The starting design is a nanobody set against the strands and neighbouring loops of a PEPxxWA-CTERM sorting domain-containing protein from Bradyrhizobium. Nothing here has been assayed: the structures and all effects on binding are a model's predictions.

Target: MNKSRLIALALMVLAFAGVTQRADAMVVTYNLSLTPTDGSPYSGSGLLTLDRPVAASGLDTIAAADITGLTFTIDGHTFGLGIPKFTLVTVQFLNGALYDITSSGFSTDNYVSLFTTAVYSYYDMHTGHGSNGVLTATLAATPAVPEPSTWAMLILGFAAVGFMAYRRRNAPAAA

Starting nanobody: EVQLVESGGGVVQPGGSLRLSCVASRIIFRLEDMAWYRQTPGNQRDWLATIILGDLTNYADSVKGRFTVSRDNAKNTVYLQMNSLRPEDTALYYCRDFIRQYWGQGTLVTVSS

This is the structural model for those sequences.
């Protein structure tokens, strides 16, 4: 009787242990969007990764040591840290929202450049393609560490209490 | 209002050198991308060189090794150093602000013997 309950308890403990392992290895990811305001069809996207959360209030200037990644992709071109000829000057958030990413770079194609602040400017000298617009950031959902469902934990708890109550009712009477 | 003013053009002999200047009236160049273009008689405007944040540069193949773009942020000035000039470099030379899409009025360079 009870190997199944031991397995269930072990699974519950493993699920609980998994939930508690996130605090010290945090990676905070923002999805970046380059949205044209000049009628251009060329929009872009990007990623900003930090090793700490952004302050919820006030101006937060992110130290270079806290920035673990920055990339942009627009019109098939990639820019960012790790690409030669890219400069990052500052990353700032105000009241938890992106305020400024001042950067500039060339793609691997020397004819293609991107400039950012709170706005952006993209230009490709080969094609004449370009766009100008706004740069925004949205906090990305963290990859799910499976939280045990509150419902699953409640169901398991009620089942355990109910089983223990059932055992007491059905225990053989002492002679 | 932002204005771009090119200067330093003139007449030189083949093999000569000129340095062009571009002044922006109020803009911090370290935060913006600037480029040089030229327009030869009867032709369309050609891109020559770009300088971006961190003083990183790129050049069109036609001028690599002969032209150098640089910046002095204290003077809010961008330069184009042109060496080993050829008659085909004769053109009206412009600087451009990519973010604001402004052009200067141009400075004329004539390379003739």
């Amino acid at each position: 009787m009870n190997k199944s309950r031991l397995i269930a308890l072990a699974l519950m403990v493993l699920a609980f242990a998994g939930v508690t392992q996130r605090a010290d290895a945090m990676v905070v990811t923002y999805n970046l969007s380059l949205t044209p305001t000049d009628g251009s069809p060329y929009s872009g996207s990007g990623l900003l990764t930090l090793d700490r959360p952004v302050a919820a209030s006030g101006l937060d200037t992110i130290a270079a040591a806290d920035i673990t990644g920055l990339t942009f992709t627009i019109d098939g071109h990639t820019f960012g840290l790790g690409i030669p000829k890219f400069t990052l000057v500052t990353v700032q958030f105000l009241n938890g929202a992106l305020y400024d990413i001042t950067s500039s770079g060339f793609s691997t194609d020397n004819y293609v450049s991107l400039f950012t602040t709170a706005v952006y400017s993209y230009y490709d000298m080969h094609t004449g393609h370009g766009s100008n617009g706004v740069l925004t950031a949205t906090l990305a959902a963290t990859p799910a560490v499976p939280e045990p469902s509150t419902w699953a934990m409640l169901i398991l708890g009620f089942a355990a209490v109910g089983f223990m109550a059932y055992r007491r009712r059905n225990a053989p009477a002492a002679a | 209002e932002v204005q771009l003013v090119e200067s330093g053009g003139g007449v030189v002999q083949p093999g000569g050198s000129l340095r062009l200047s571009c002044v922006a009236s109020r803009i911090i160049f370290r935060l913006e991308d600037m480029a040089w273009y030229r327009q030869t008689p009867g032709n369309q405007r050609d891109w020559l060189a770009t300088i971006i944040l961190g003083d990183l540069t790129n050049y069109a193949d036609s001028v690599k090794g002969r032209f150098t773009v640089s910046r002095d942020n204290a003077k809010n000035t961008v330069y184009l150093q042109m060496n080993s000039l050829r008659p085909e470099d004769t053109a009206l030379y412009y600087c451009r602000d990519f973010i604001r899409q402004y052009w200067g009025q141009g400075t004329l360079v004539t390379v003739s013997s």

Numbering runs sequentially along each chain, with no antibody scheme. In CDR2, Thr50 and Ile52 meet target Phe106, Leu53 lies across target Thr87, Ser104 and Phe115, and Leu56, Thr57 and Asn58 gather around target Lys85. Glu32 and Asp33 of CDR1 join Ile99 of CDR3 at target Phe115, while Phe98 rests against target Tyr123 and Met125. From the framework, Trp47 and Asp61 reach target Tyr111.

## Candidate 1: position 99

Ile99Val, in CDR3, is predicted to boost binding and becomes the working design. Both side chains sit against target Phe115, so the contacts do not explain the gain. Valine may simply fit that ring more comfortably with one carbon fewer.

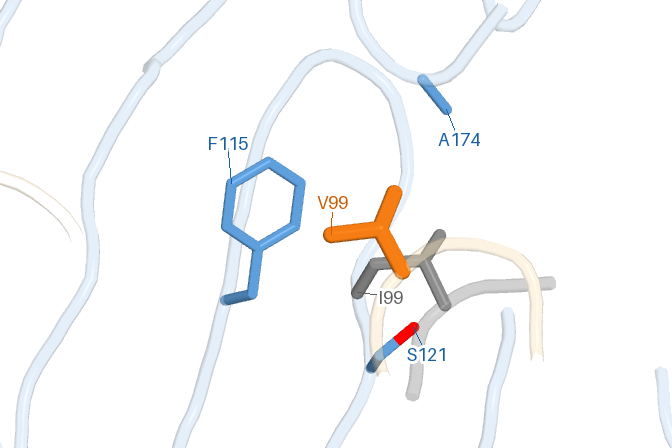
Ile99Val near target Phe115 and Ser121, with the old side chain gray, the new one orange and target residues blue. In every panel, a dashed line is a polar contact in that particular model; the text counts only contacts that most of the models share.

## Candidate 2: position 100

With Arg100Met in CDR3, predicted affinity decreases. Neither residue holds a lasting contact with the target, and binder Phe98 even gains a backbone hydrogen bond to target Ser121. The swap removes a positive charge, but the interface offers no clear reason for the loss.

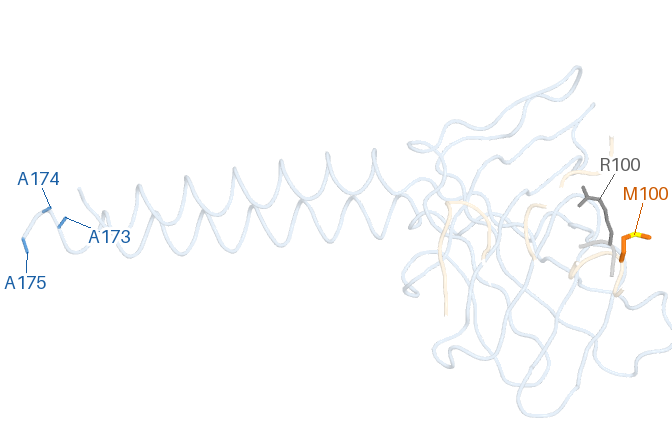
Arg100Met, with target Ala173, Ala174 and Ala175.

## Candidate 3: positions 32, 33 and 59

Glu32Val, Asp33Asn and Tyr59Glu together are expected to hurt. Val32 settles against target Phe115, which Glu32 only grazes in the working design. Asn33, however, gives up the aspartate's hydrogen bond to target Ser104 and its contact with Phe115. Position 59 stays clear of the target, though nearby binder Asp61 loses its backbone bond to target Tyr111. No one swap can be singled out.

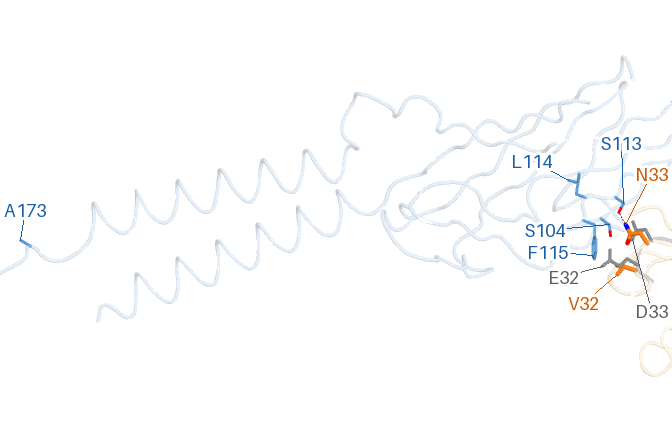
Asp33Asn and Glu32Val, with target Ser104, Ser113 and Phe115.

## Candidate 4: positions 29, 32 and 52

Phe29Leu, Glu32Asp and Ile52Val are predicted to diminish binding sharply, and the nanobody can no longer be placed reliably. Of the replaced residues, only Ile52 is closely engaged, covering target Ser104, Gly105 and Phe106. A shorter side chain might leave that surface poorly filled, although the CDR1 swaps could contribute.

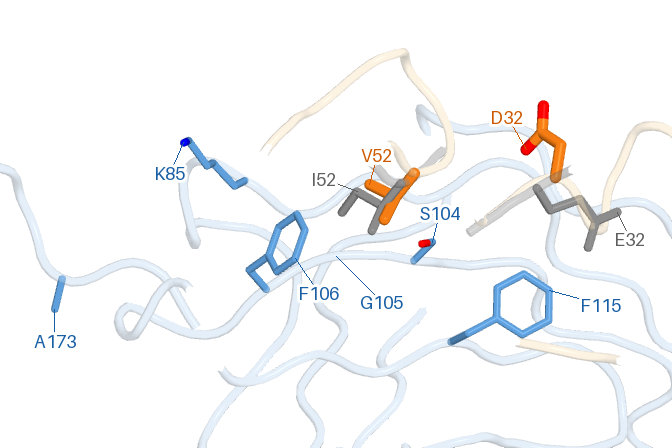
Ile52Val and Glu32Asp, with target Ser104, Gly105, Phe106 and Phe115.

## Candidate 5: positions 53, 56 and 99

Leu53Gly, Leu56Thr and Val99Phe make a design far inferior by the score, with no dependable docked arrangement. Glycine removes the side chain spanning target Thr87, Ser104 and Phe115, and threonine offers less nonpolar surface to target Lys85 and Phe86. The new ring at 99 may also crowd target Phe115.

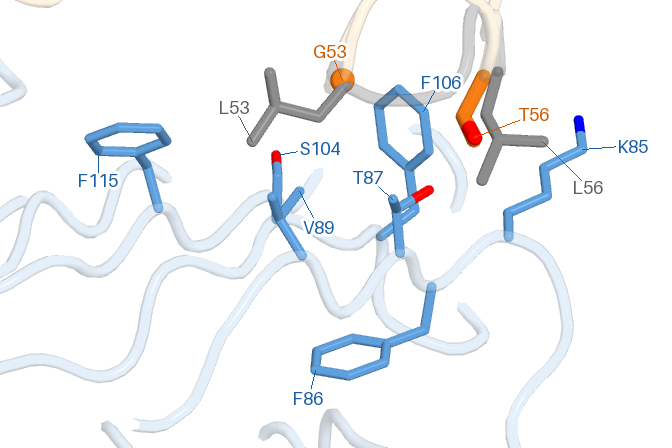
Leu53Gly and Leu56Thr laid onto the working design's pose, with target Lys85, Phe86, Thr87 and Phe115.

## Candidate 6: positions 52, 99 and 100

Predicted affinity decreases steeply with Ile52Val, Val99Phe and Arg100Asn, leaving the complex uncertain. This trims the side chain at target Phe106, enlarges the one at target Phe115 and removes the arginine's charge. Each position has already featured in a loss, so the cause is ambiguous.

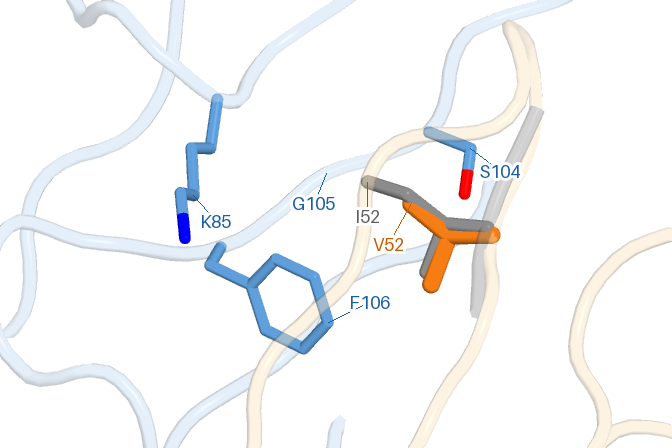
Ile52Val, with target Ser104, Gly105 and Phe106.

## Candidate 7: positions 52, 53 and 58

The CDR2 swaps Ile52Met, Leu53Thr and Asn58Ser are expected to hurt badly, and no convincing complex emerges. Asn58 normally hydrogen-bonds to target Lys85 and the backbone of target Asn110 while lying against Phe106. Serine is probably too short to do all that, and the other swaps reshape the adjoining nonpolar surface.

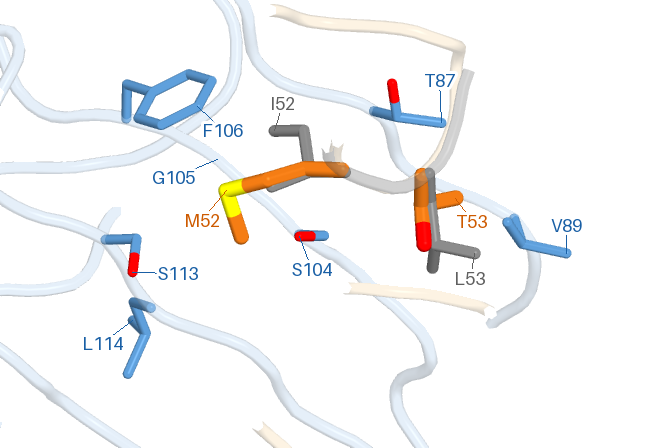
Ile52Met and Leu53Thr laid onto the working design's pose, with target Thr87, Ser104 and Phe106.

## Candidate 8: positions 53, 57 and 100

Combining Leu53Phe, Thr57Arg and Arg100Lys is predicted to diminish binding greatly; where the nanobody sits becomes unclear. An aromatic ring may not fit leucine's place beside target Thr87. Thr57 bonds through its backbone to target Lys85, so arginine there could bring like charges together. Lys100 at least preserves its position's charge.

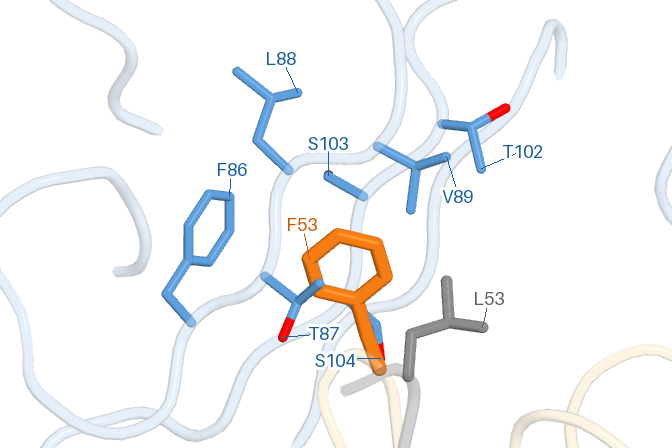
Leu53Phe laid onto the working design's pose, with target Thr87, Val89 and Ser104.

## Candidate 9: positions 54, 98 and 100

Gly54Ala, Phe98Arg and Arg100Asn prove much inferior by the score, again without a trustworthy placement. Arginine puts a charge where Phe98 meets the nonpolar side chain of target Met125. Gly54 only brushes target Thr87, but alanine could restrict the CDR2 turn. Both explanations are tentative.

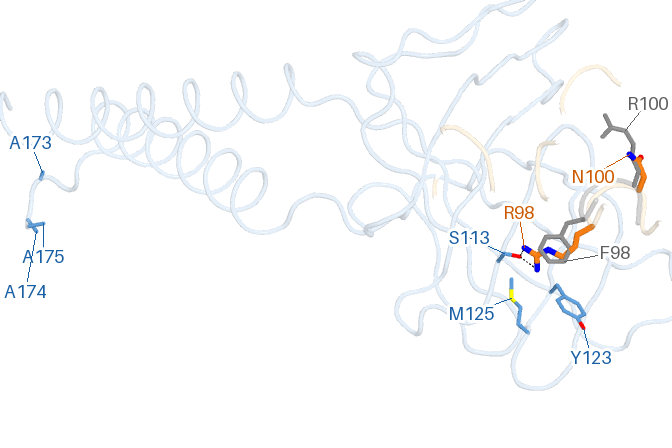
Phe98Arg and Arg100Asn, with target Ser113, Tyr123 and Met125.

## Candidate 10: position 59

Tyr59Phe leaves predicted affinity about the same and is not kept. Tyrosine has no persistent target contact, and phenylalanine just skims target Tyr111. The hydroxyl appears dispensable at this edge of CDR2.

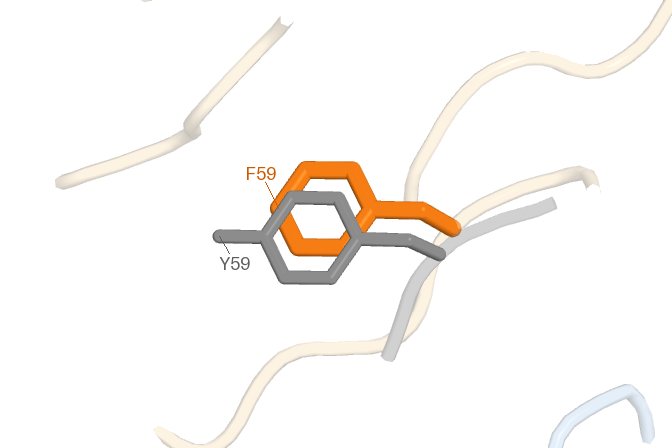
Tyr59Phe, with no target residue close enough to be drawn.

## Candidate 11: position 33

Asp33Phe, in CDR1, is expected to make little difference, so the working design stands. The hydrogen bond to target Ser104 goes, but the ring spreads over target Ser113, Phe115 and Ser121, and binder Phe98 gains a backbone bond to Ser121. The added packing plausibly offsets the lost bond, whereas Asn33 in candidate 3 offered neither.

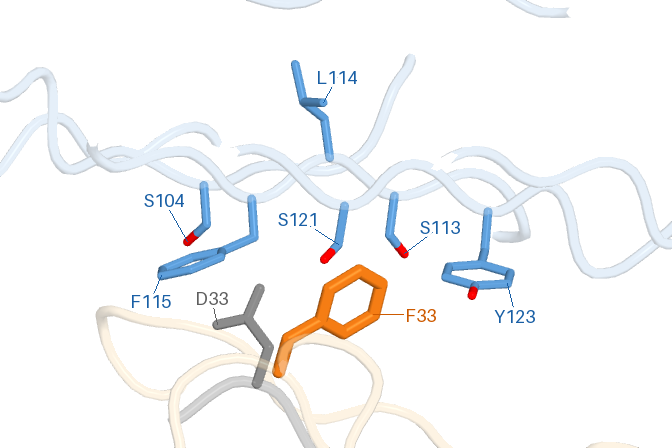
Asp33Phe, with target Ser104, Ser113, Phe115 and Ser121.

## Candidate 12: positions 50, 52 and 57

With Thr50Leu, Ile52Val and Thr57Val, predicted affinity decreases markedly and the docking is unresolved. Binder Thr50 and Ile52 both contact target Phe106, so enlarging one while shrinking the other may spoil their joint fit. Valine at 57 could in principle keep the backbone bond to target Lys85.

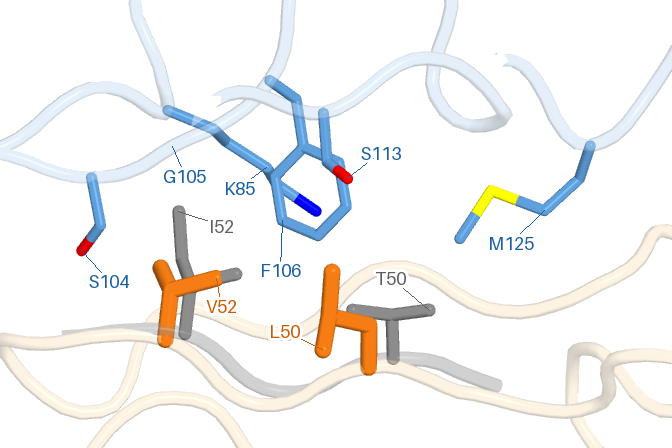
Ile52Val and Thr50Leu, with target Ser104, Gly105 and Phe106.

## Candidate 13: positions 52, 58 and 100

Ile52Val, Asn58Leu and Arg100Asn are expected to hurt severely, and no reliable binding mode is found. Leucine approximates asparagine's size, but its side chain cannot hydrogen-bond to target Lys85 or Asn110. Every candidate carrying Ile52Val so far has lost its placement, though always with other swaps present.

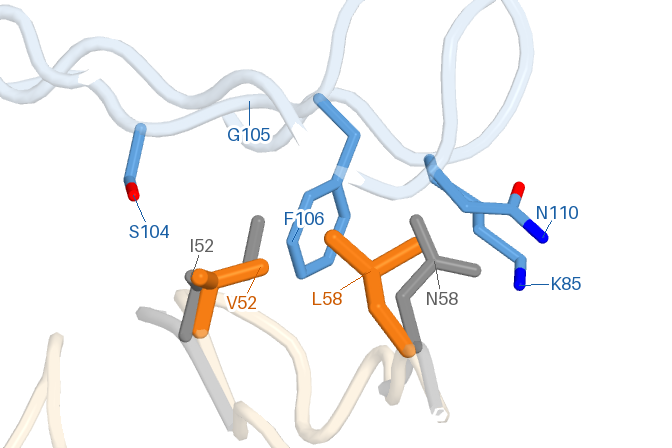
Asn58Leu and Ile52Val laid onto the working design's pose, with target Lys85, Phe106 and Asn110.

## Candidate 14: positions 32, 57 and 98

Glu32Asp, Thr57Ala and Phe98Leu are predicted to boost binding, and all three enter the working design. Asp32 rests against target Phe115 more fully than glutamate did, and Ala57 keeps the backbone bond to target Lys85. Leu98 retains target Met125 while adding packing and a backbone hydrogen bond with target Tyr123, perhaps because a smaller side chain lets CDR3 approach. The credit cannot be divided, but Glu32Asp now looks an unlikely sole cause of candidate 4's result.

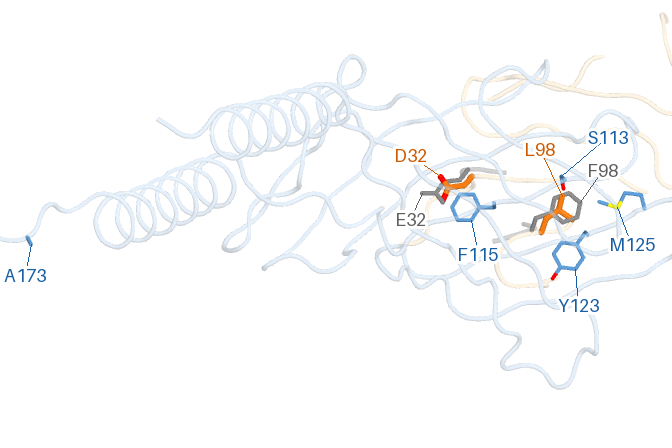
Phe98Leu and Glu32Asp, with target Phe115, Tyr123 and Met125.

## Candidate 15: positions 57, 59 and 101

Adding Ala57Thr, Tyr59Phe and Gln101Asp gives a design superior by the score, which becomes the working design. The restored Thr57 keeps the backbone bond to target Lys85, and Phe59 lightly touches target Tyr111. In CDR3, Asp101 loses glutamine's hydrogen bond to target Tyr123 and only skirts that residue, while framework Tyr37 comes against target Met125. That new contact may help, but these changes do not clearly account for the gain.

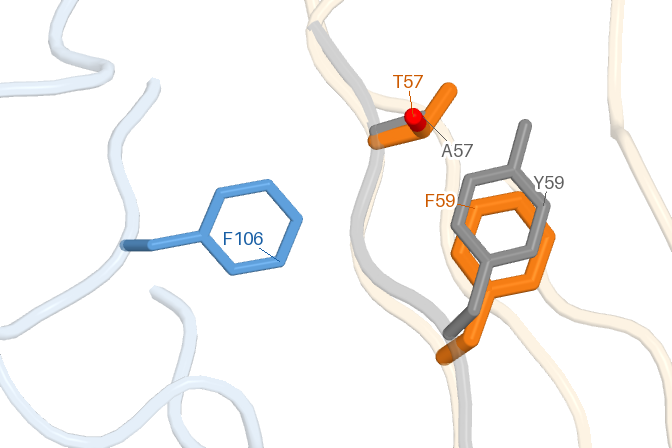
Ala57Thr and Tyr59Phe, with target Phe106.

## Candidate 16: positions 32, 54 and 59

Asp32Ser, Gly54Asp and Phe59Tyr are predicted to diminish binding substantially. Ser32 loses hold of target Phe115, while Asp54 presses against target Thr87, which glycine scarcely reached. Tyr59 grazes target Tyr111 just as phenylalanine did. Since that exchange was neutral earlier, the lost Phe115 contact or the acid in the CDR2 turn is the likelier cause.

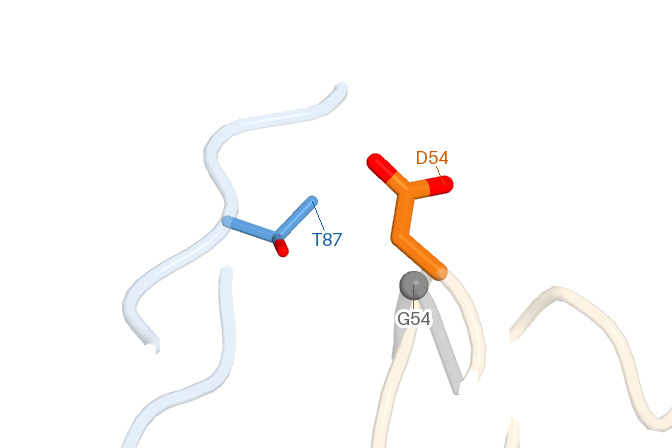
Gly54Asp, with target Thr87.

## Candidate 17: position 52

Ile52Leu alone is expected to hurt. Leucine keeps target Gly105 and Phe106 but trades Ser104 for Ser113. Binder Leu53 shifts its packing from target Thr87 to Val89, and Leu56 picks up target Phe106. Farther away, binder Tyr37 leaves target Met125 and Asp61 loses its bond to target Tyr111. Moving a single branch point seems enough to reseat the nanobody.

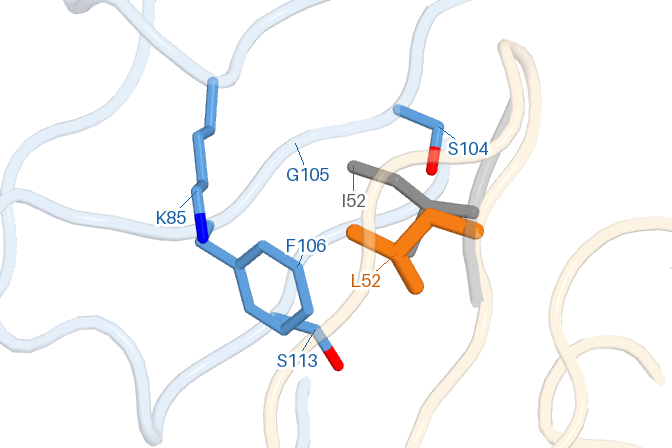
Ile52Leu, with target Ser104, Gly105, Phe106 and Ser113.

## The final design

Candidate 15 is the best overall, far superior to the start by the score, and its interface is modelled with confidence. It carries Glu32Asp, Tyr59Phe, Phe98Leu, Ile99Val and Gln101Asp.

Final nanobody: EVQLVESGGGVVQPGGSLRLSCVASRIIFRLDDMAWYRQTPGNQRDWLATIILGDLTNFADSVKGRFTVSRDNAKNTVYLQMNSLRPEDTALYYCRDLVRDYWGQGTLVTVSS

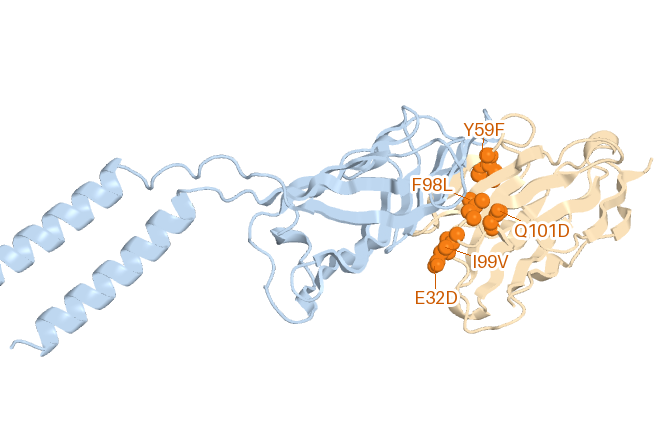
The final complex, with the target pale blue, the binder pale orange and side chains that differ from the start as orange spheres.

The predictions favor preserving the starting CDR2 contacts: Thr50 and Ile52 at target Phe106, Leu53 across target Thr87, Ser104 and Phe115, Leu56 at target Lys85 and Phe86, and Asn58's amide between target Lys85 and Asn110. Isoleucine's shape appears to matter at 52; the evidence for the others comes from combined swaps. Position 57 bonds through its backbone and accepts threonine or alanine. Framework Tyr37, Trp47 and Asp61 complete the contacts at target Met125 and Tyr111.

In CDR3 they favor modest aliphatic side chains, Leu98 at target Tyr123 and Met125 and Val99 at target Phe115, with backbone bonds to target Ser121 and Tyr123. In CDR1, Asp32 suits target Phe115, and position 33 accepts either a hydrogen-bonding aspartate or a well-packed phenylalanine. They disfavor leucine at 52 and methionine in place of Arg100. Less certainly, they argue against valine at 52, replacing Gly54, a charge at 98 and an aromatic ring at 99.